The surface this binder covers is a stretch of mostly helical protein, with both hydrophobic and charged side chains, on maestro heat-like repeat-containing protein family member 2B from Palaeognathae birds. The target sequence may represent just one domain of that protein.

Target: MVSVVSRCAESHFQLALSLVKEFTGTLKRKKSKARRTRATRAALLVMYGRMALRAPREQLLARVERDVVANVLQLYREGCQDAQLKLSLVQSVTEISLAIQAAGAGPRFELCCKRELLQTLLEVIQEEPQESPVHPRALVAMQQLSKLKPRLSREENRHLLAQCCQGIGRRRWLLHAHR

The binder is a 64-residue minibinder, with two helices joined by a short loop.

Starting design: DIEELEKILEKMEKELKKLKKKLKKVIKNDDDEDLAAEFIKRFMKYGDLFEEAKELAEKIEKKQ

All complexes here are modeled, and every binding outcome is a prediction drawn from them, not a measurement. Each variant is compared with the baseline, the best design up to that point. The starting design has no reliably modeled position on the target.

Q: What does E61K, a charge reversal near the end of the binder's second helix, do to computed binding?

A: It stays about level. Neither glutamate nor lysine gives a trustworthy docking arrangement, so there are no contacts to compare. The starting design remains the baseline.

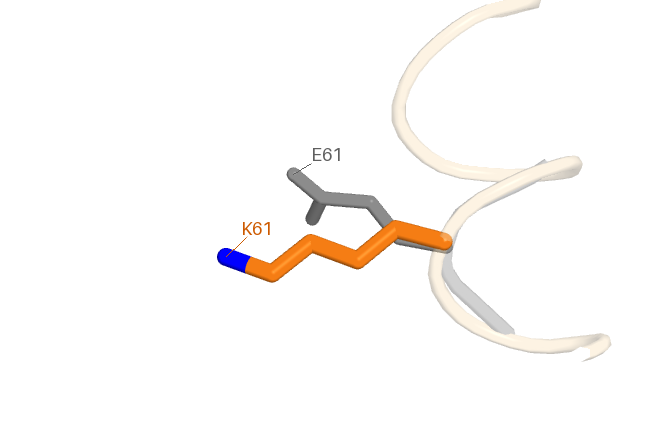
E61K, with the old binder laid onto the new pose and no target residue near enough to draw; close-ups show the old side chain in gray, the new one in orange and target residues in blue. Each close-up shows one of several predicted models, with close polar atoms joined by dashes; the discussion ignores those that don't recur across predictions.

Q: How does L19I, in the binder's first helix, compare?

A: The score is essentially unchanged. Isoleucine moves the branch closer to the backbone while keeping leucine's size and hydrophobicity, and the binder's placement remains uncertain. The mutation is not kept.

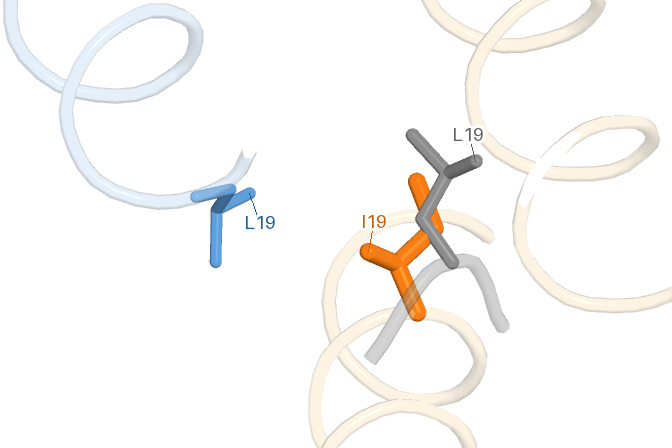
Binder mutation L19I beside target L19.

Q: What happens when K54M removes a charge from the second helix?

A: The mutation is predicted to strengthen binding. The model now places the binder with confidence, and M54 rests against target A9. Methionine is long and flexible like lysine but has no charged tip, so it plausibly suits the small nonpolar surface of an alanine better. K54M enters the baseline.

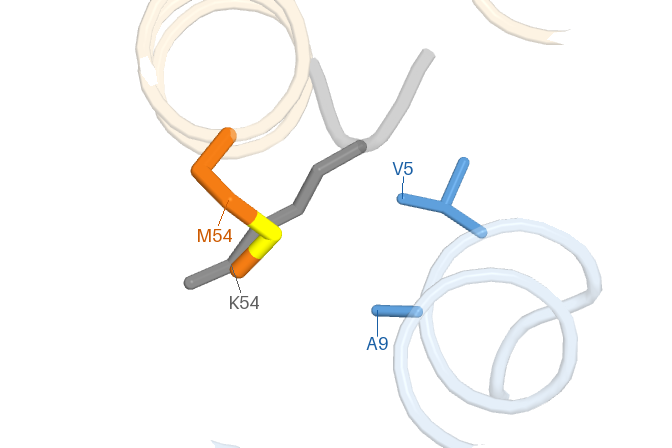
K54M with target V5 and A9.

Q: How does the design respond to F39Y, which adds a hydroxyl to a ring in the second helix?

A: Computed binding goes down. Binder F39 lies against target F23, whereas the tyrosine variant cannot be docked reliably. A hydroxyl is costly to bury without a hydrogen-bond partner, which may be the difficulty beside this aromatic target residue. F39 stays.

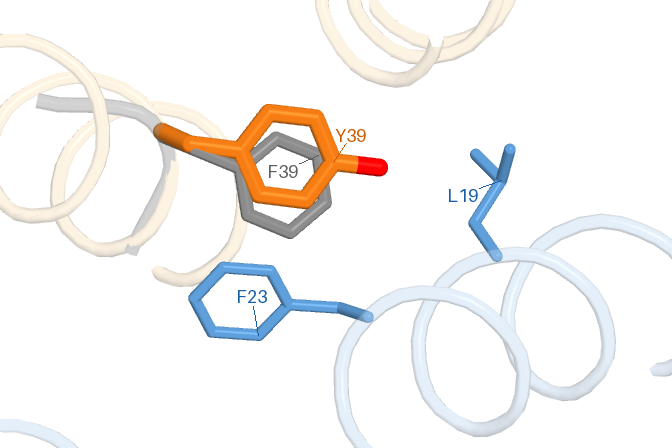
F39Y with target L19 and F23.

Q: What follows from E51L, which trades an acid for a hydrophobic side chain in the second helix?

A: This variant is inferior by the score. Binder E51 both leans on target R54 and forms a salt bridge with it, and with leucine the binder's position becomes uncertain. Leucine cannot pair with arginine's positive charge, a likely reason for the drop. E51 is retained.

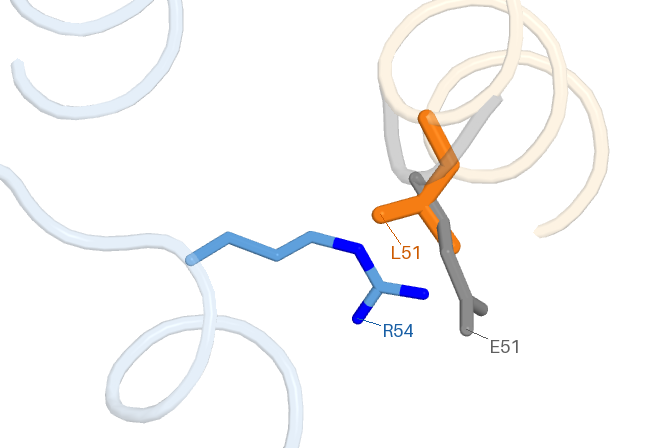
E51L next to target R54.

Q: What is the effect of G47L, in the middle of the second helix?

A: It is computed to be favorable. Glycine only grazes target R50, while leucine packs against both R50 and target M51. The new side chain probably fills empty space along the methionine and the hydrocarbon stem of the arginine. Leucine also favors a helix more than glycine does, which may contribute. G47L joins K54M in the baseline.

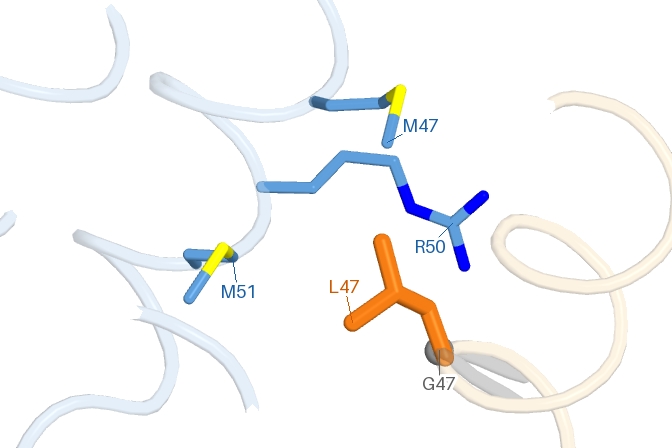
G47L with target M47, R50 and M51.

Q: How does L23R fare, placing a positive charge in the first helix?

A: It is predicted to weaken binding sharply. Binder L23 nestles among target L19, E22 and F23, and the arginine variant has no dependable placement. Although E22 might seem a good partner for arginine, the other neighbors are hydrophobic, and forcing a charge between them probably costs more than any pairing returns. L23 stays.

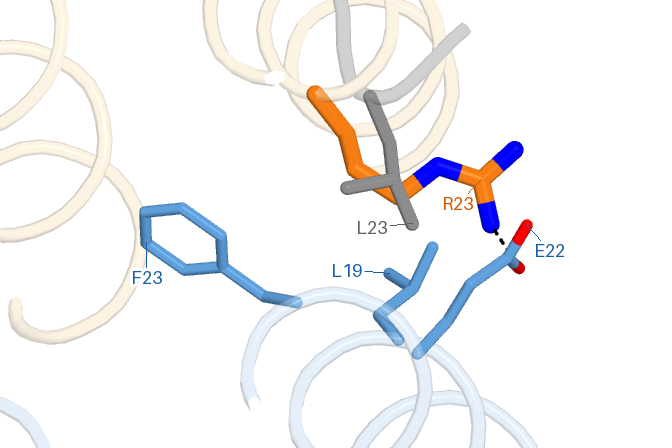
L23R with target L19, E22 and F23.

Q: What does L19F, an aromatic ring in the first helix, do to the prediction?

A: Computed binding falls steeply. Binder L19 makes only glancing contact with target L19, and with phenylalanine the model no longer settles on a convincing complex. So light a contact does not explain the size of the loss. The ring may be too bulky here, which would fit the neutral result for the smaller isoleucine, though that came before the binder had a reliable placement. The mutation is dropped.

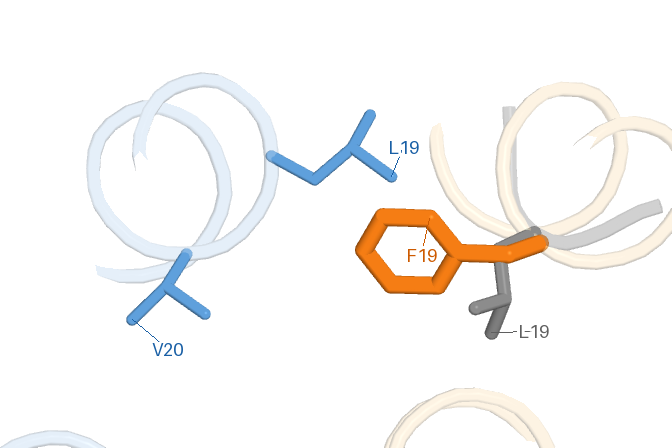
Binder mutation L19F with target L19 and V20.

Q: What comes of reversing the charge at the start of the second helix with E33R?

A: The change is computed to be unfavorable. Binder E33 lies along target R36, but arginine hardly reaches it, perhaps because like charges repel. Other contacts shift too: binder D31 meets R36 and binder L19 settles onto target L19, while binder K20 leaves target L19 and binder A36 leaves target F23. The baseline keeps E33.

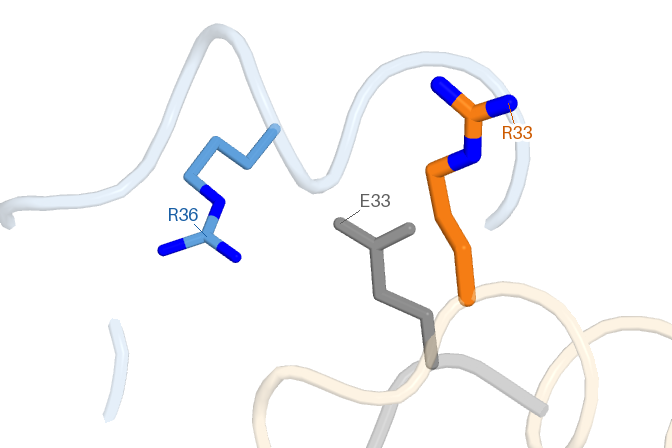
E33R beside target R36.

Q: How do E13Q and E51N perform together, replacing an acid with an amide in each helix?

A: The pair is inferior by the score. Binder residue 13 just brushes target H12 in either form, and residue 51 rests on target R54 in either form, so the contacts offer little explanation. Losing the negative charge near R54 would be consistent with E51L, but the effects of these mutations cannot be separated. Neither is kept.

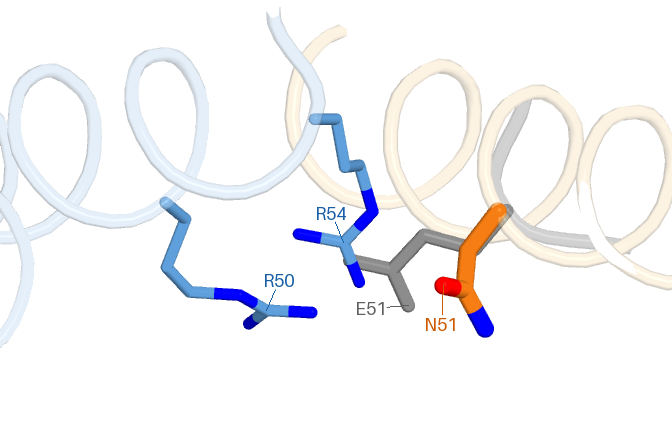
E51N with target R50 and R54.

Q: What happens with L16I, an exchange of isomers in the first helix?

A: Computed binding goes up. Leucine packs against target L15, and isoleucine keeps that contact while also reaching target L19. Since size and hydrophobicity are the same, the gain probably comes from a shape that fits these target leucines more closely. L16I is carried forward.

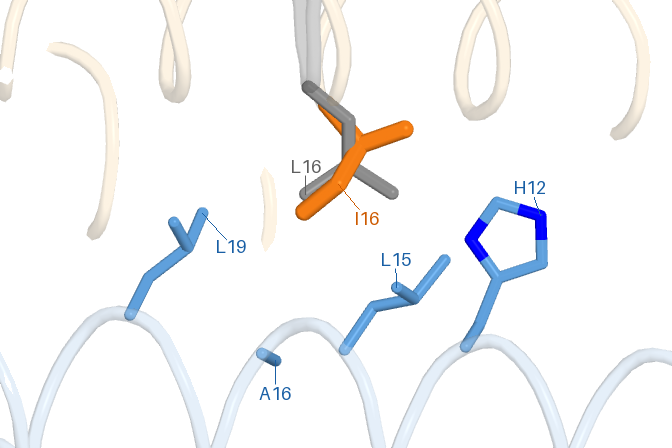
L16I with target H12, L15, A16 and L19.

Q: What is the outcome of Y46F, which takes the hydroxyl off a ring in the second helix?

A: It is computed to be strongly unfavorable. Binder Y46 packs against target H12 and hydrogen-bonds to it, whereas phenylalanine loses that partner and touches target A16 instead. Elsewhere, binder I16 loses target L19 and binder I40 loses target T40, although binder L5 and F50 pick up target V5 and P56, respectively. The hydroxyl seems to hold the ring at the histidine and may help align the wider interface. Y46 stays.

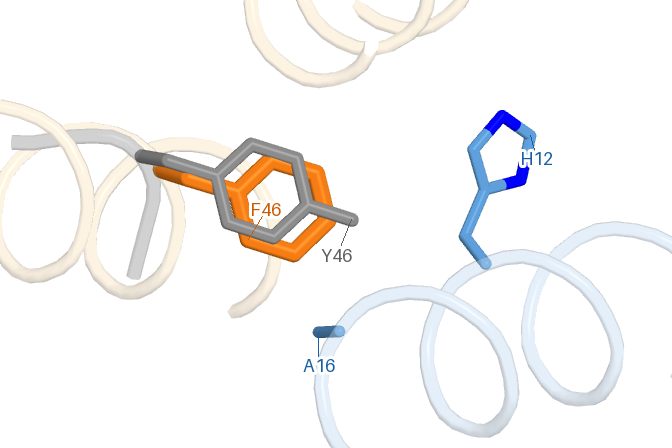
Y46F with target H12 and A16.

Q: How does the design fare with E13D and K20R, both charge-preserving mutations in the first helix?

A: Together they are superior by the score. In the current baseline, binder E13 hydrogen-bonds to target H12, and the shorter aspartate does the same. Binder R20 lies against target L19, as the lysine does. The differences appear elsewhere: binder I16 gains target H12 and A16, while binder F50 loses target R54. The first helix may sit more snugly, but neither mutation can be credited alone. Both enter the baseline.

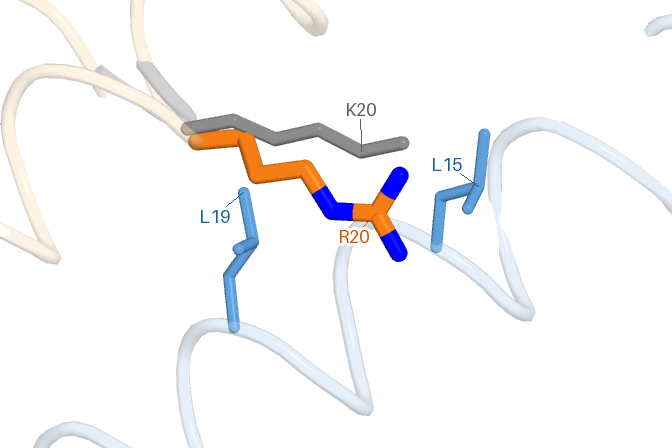
K20R with target L15 and L19.

Q: What does F43M do, swapping a ring for a flexible chain in the second helix?

A: Computed binding drops by a wide margin. Binder F43 sits among target A16, V20, M47 and M51, and methionine keeps all but M51. Binder I16 also loses target H12 and A16, and binder I40 loses target A43. New contacts, including a hydrogen bond from binder E33 to target T37 and a salt bridge from binder D34 to target R36, apparently do not compensate. The broad, rigid ring likely fills this hydrophobic hollow better, and F43 is retained.

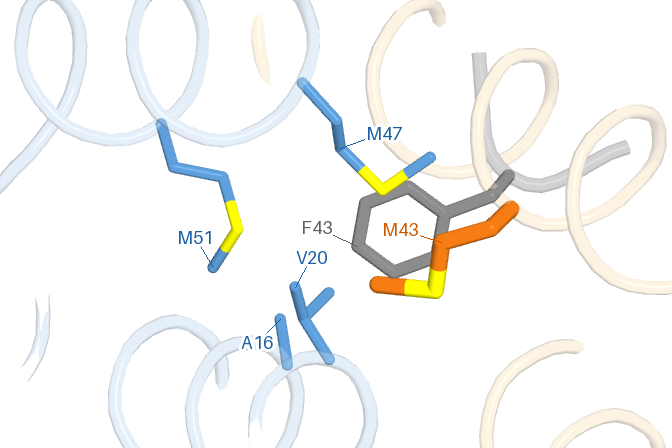
F43M with target A16, V20, M47 and M51.

Q: What do I2L and A57I achieve together, near opposite ends of the binder chain?

A: They leave computed binding about where it is. Binder residue 2 still touches target M1, and residue 57 still touches target V5. Binder L5 gains target V5 and binder F50 regains target R54, while binder M54 moves from target A9 to P56. The packing seems to rearrange without a net benefit, and the baseline is unchanged.

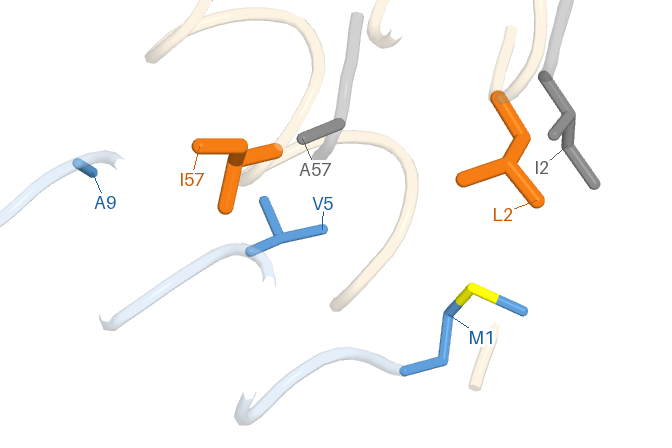
A57I and I2L with target M1, V5 and A9.

Q: How does E6D compare, shortening an acid early in the first helix?

A: The predicted effect is neutral. Binder E6 only skims target M1, and aspartate has no persistent target partner, while binder M44 gains a contact with target R50. Position 6 appears to contribute little to the interface, and the mutation is not adopted.

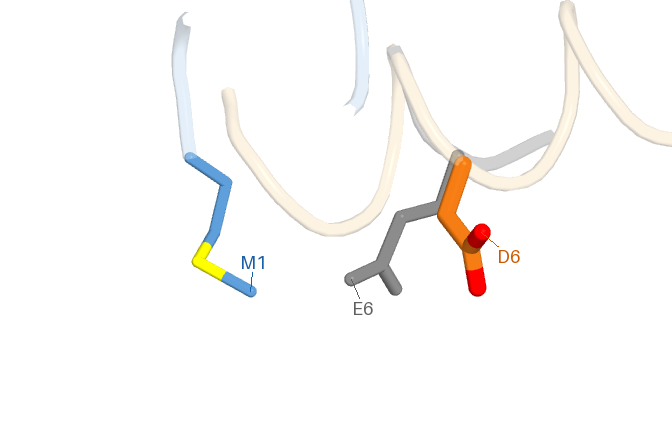
E6D with target M1.

The best design overall carries E13D, L16I, K20R, G47L and K54M. It is far superior to the starting design by the score, and its interface is modeled with confidence.

Final design: DIEELEKILEKMDKEIKKLRKKLKKVIKNDDDEDLAAEFIKRFMKYLDLFEEAMELAEKIEKKQ

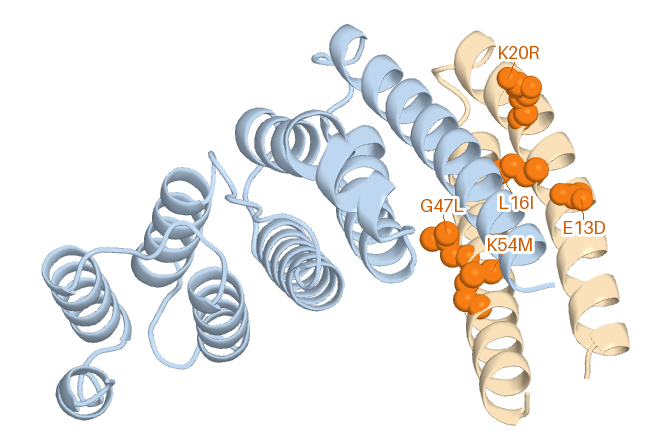
The whole final complex, with the target in pale blue, the binder in pale orange and the side chains that differ from the start as orange spheres.

For this target, the predictions favor a well-fitted hydrophobic center. Binder F43 supplies an aromatic ring among target A16, V20, M47 and M51, and binder L23 and F39 supply nonpolar surface against target F23. Packing is extended by isoleucine at binder position 16 against target L15 and L19, leucine at 47 against target R50 and M51, and methionine at 54 against target A9.

Around that center, the models favor specific polar partners. Target H12 takes hydrogen bonds from binder Y46 and D13, the latter favored only as tested with R20. Acids suit the target's arginines, with binder E33 beside target R36, and binder E51 forming a salt bridge to target R50 while packing on target R54. Binder D48 and E55 also pair with those last arginines, though neither is varied here.

The predictions argue against a positive charge at binder position 23 or 33, a bulky ring at 19, an added hydroxyl at 39, and giving up the ring at 43, the hydroxyl at 46 or the acid at 51. The mutations tried near the ends of the binder make little computed difference.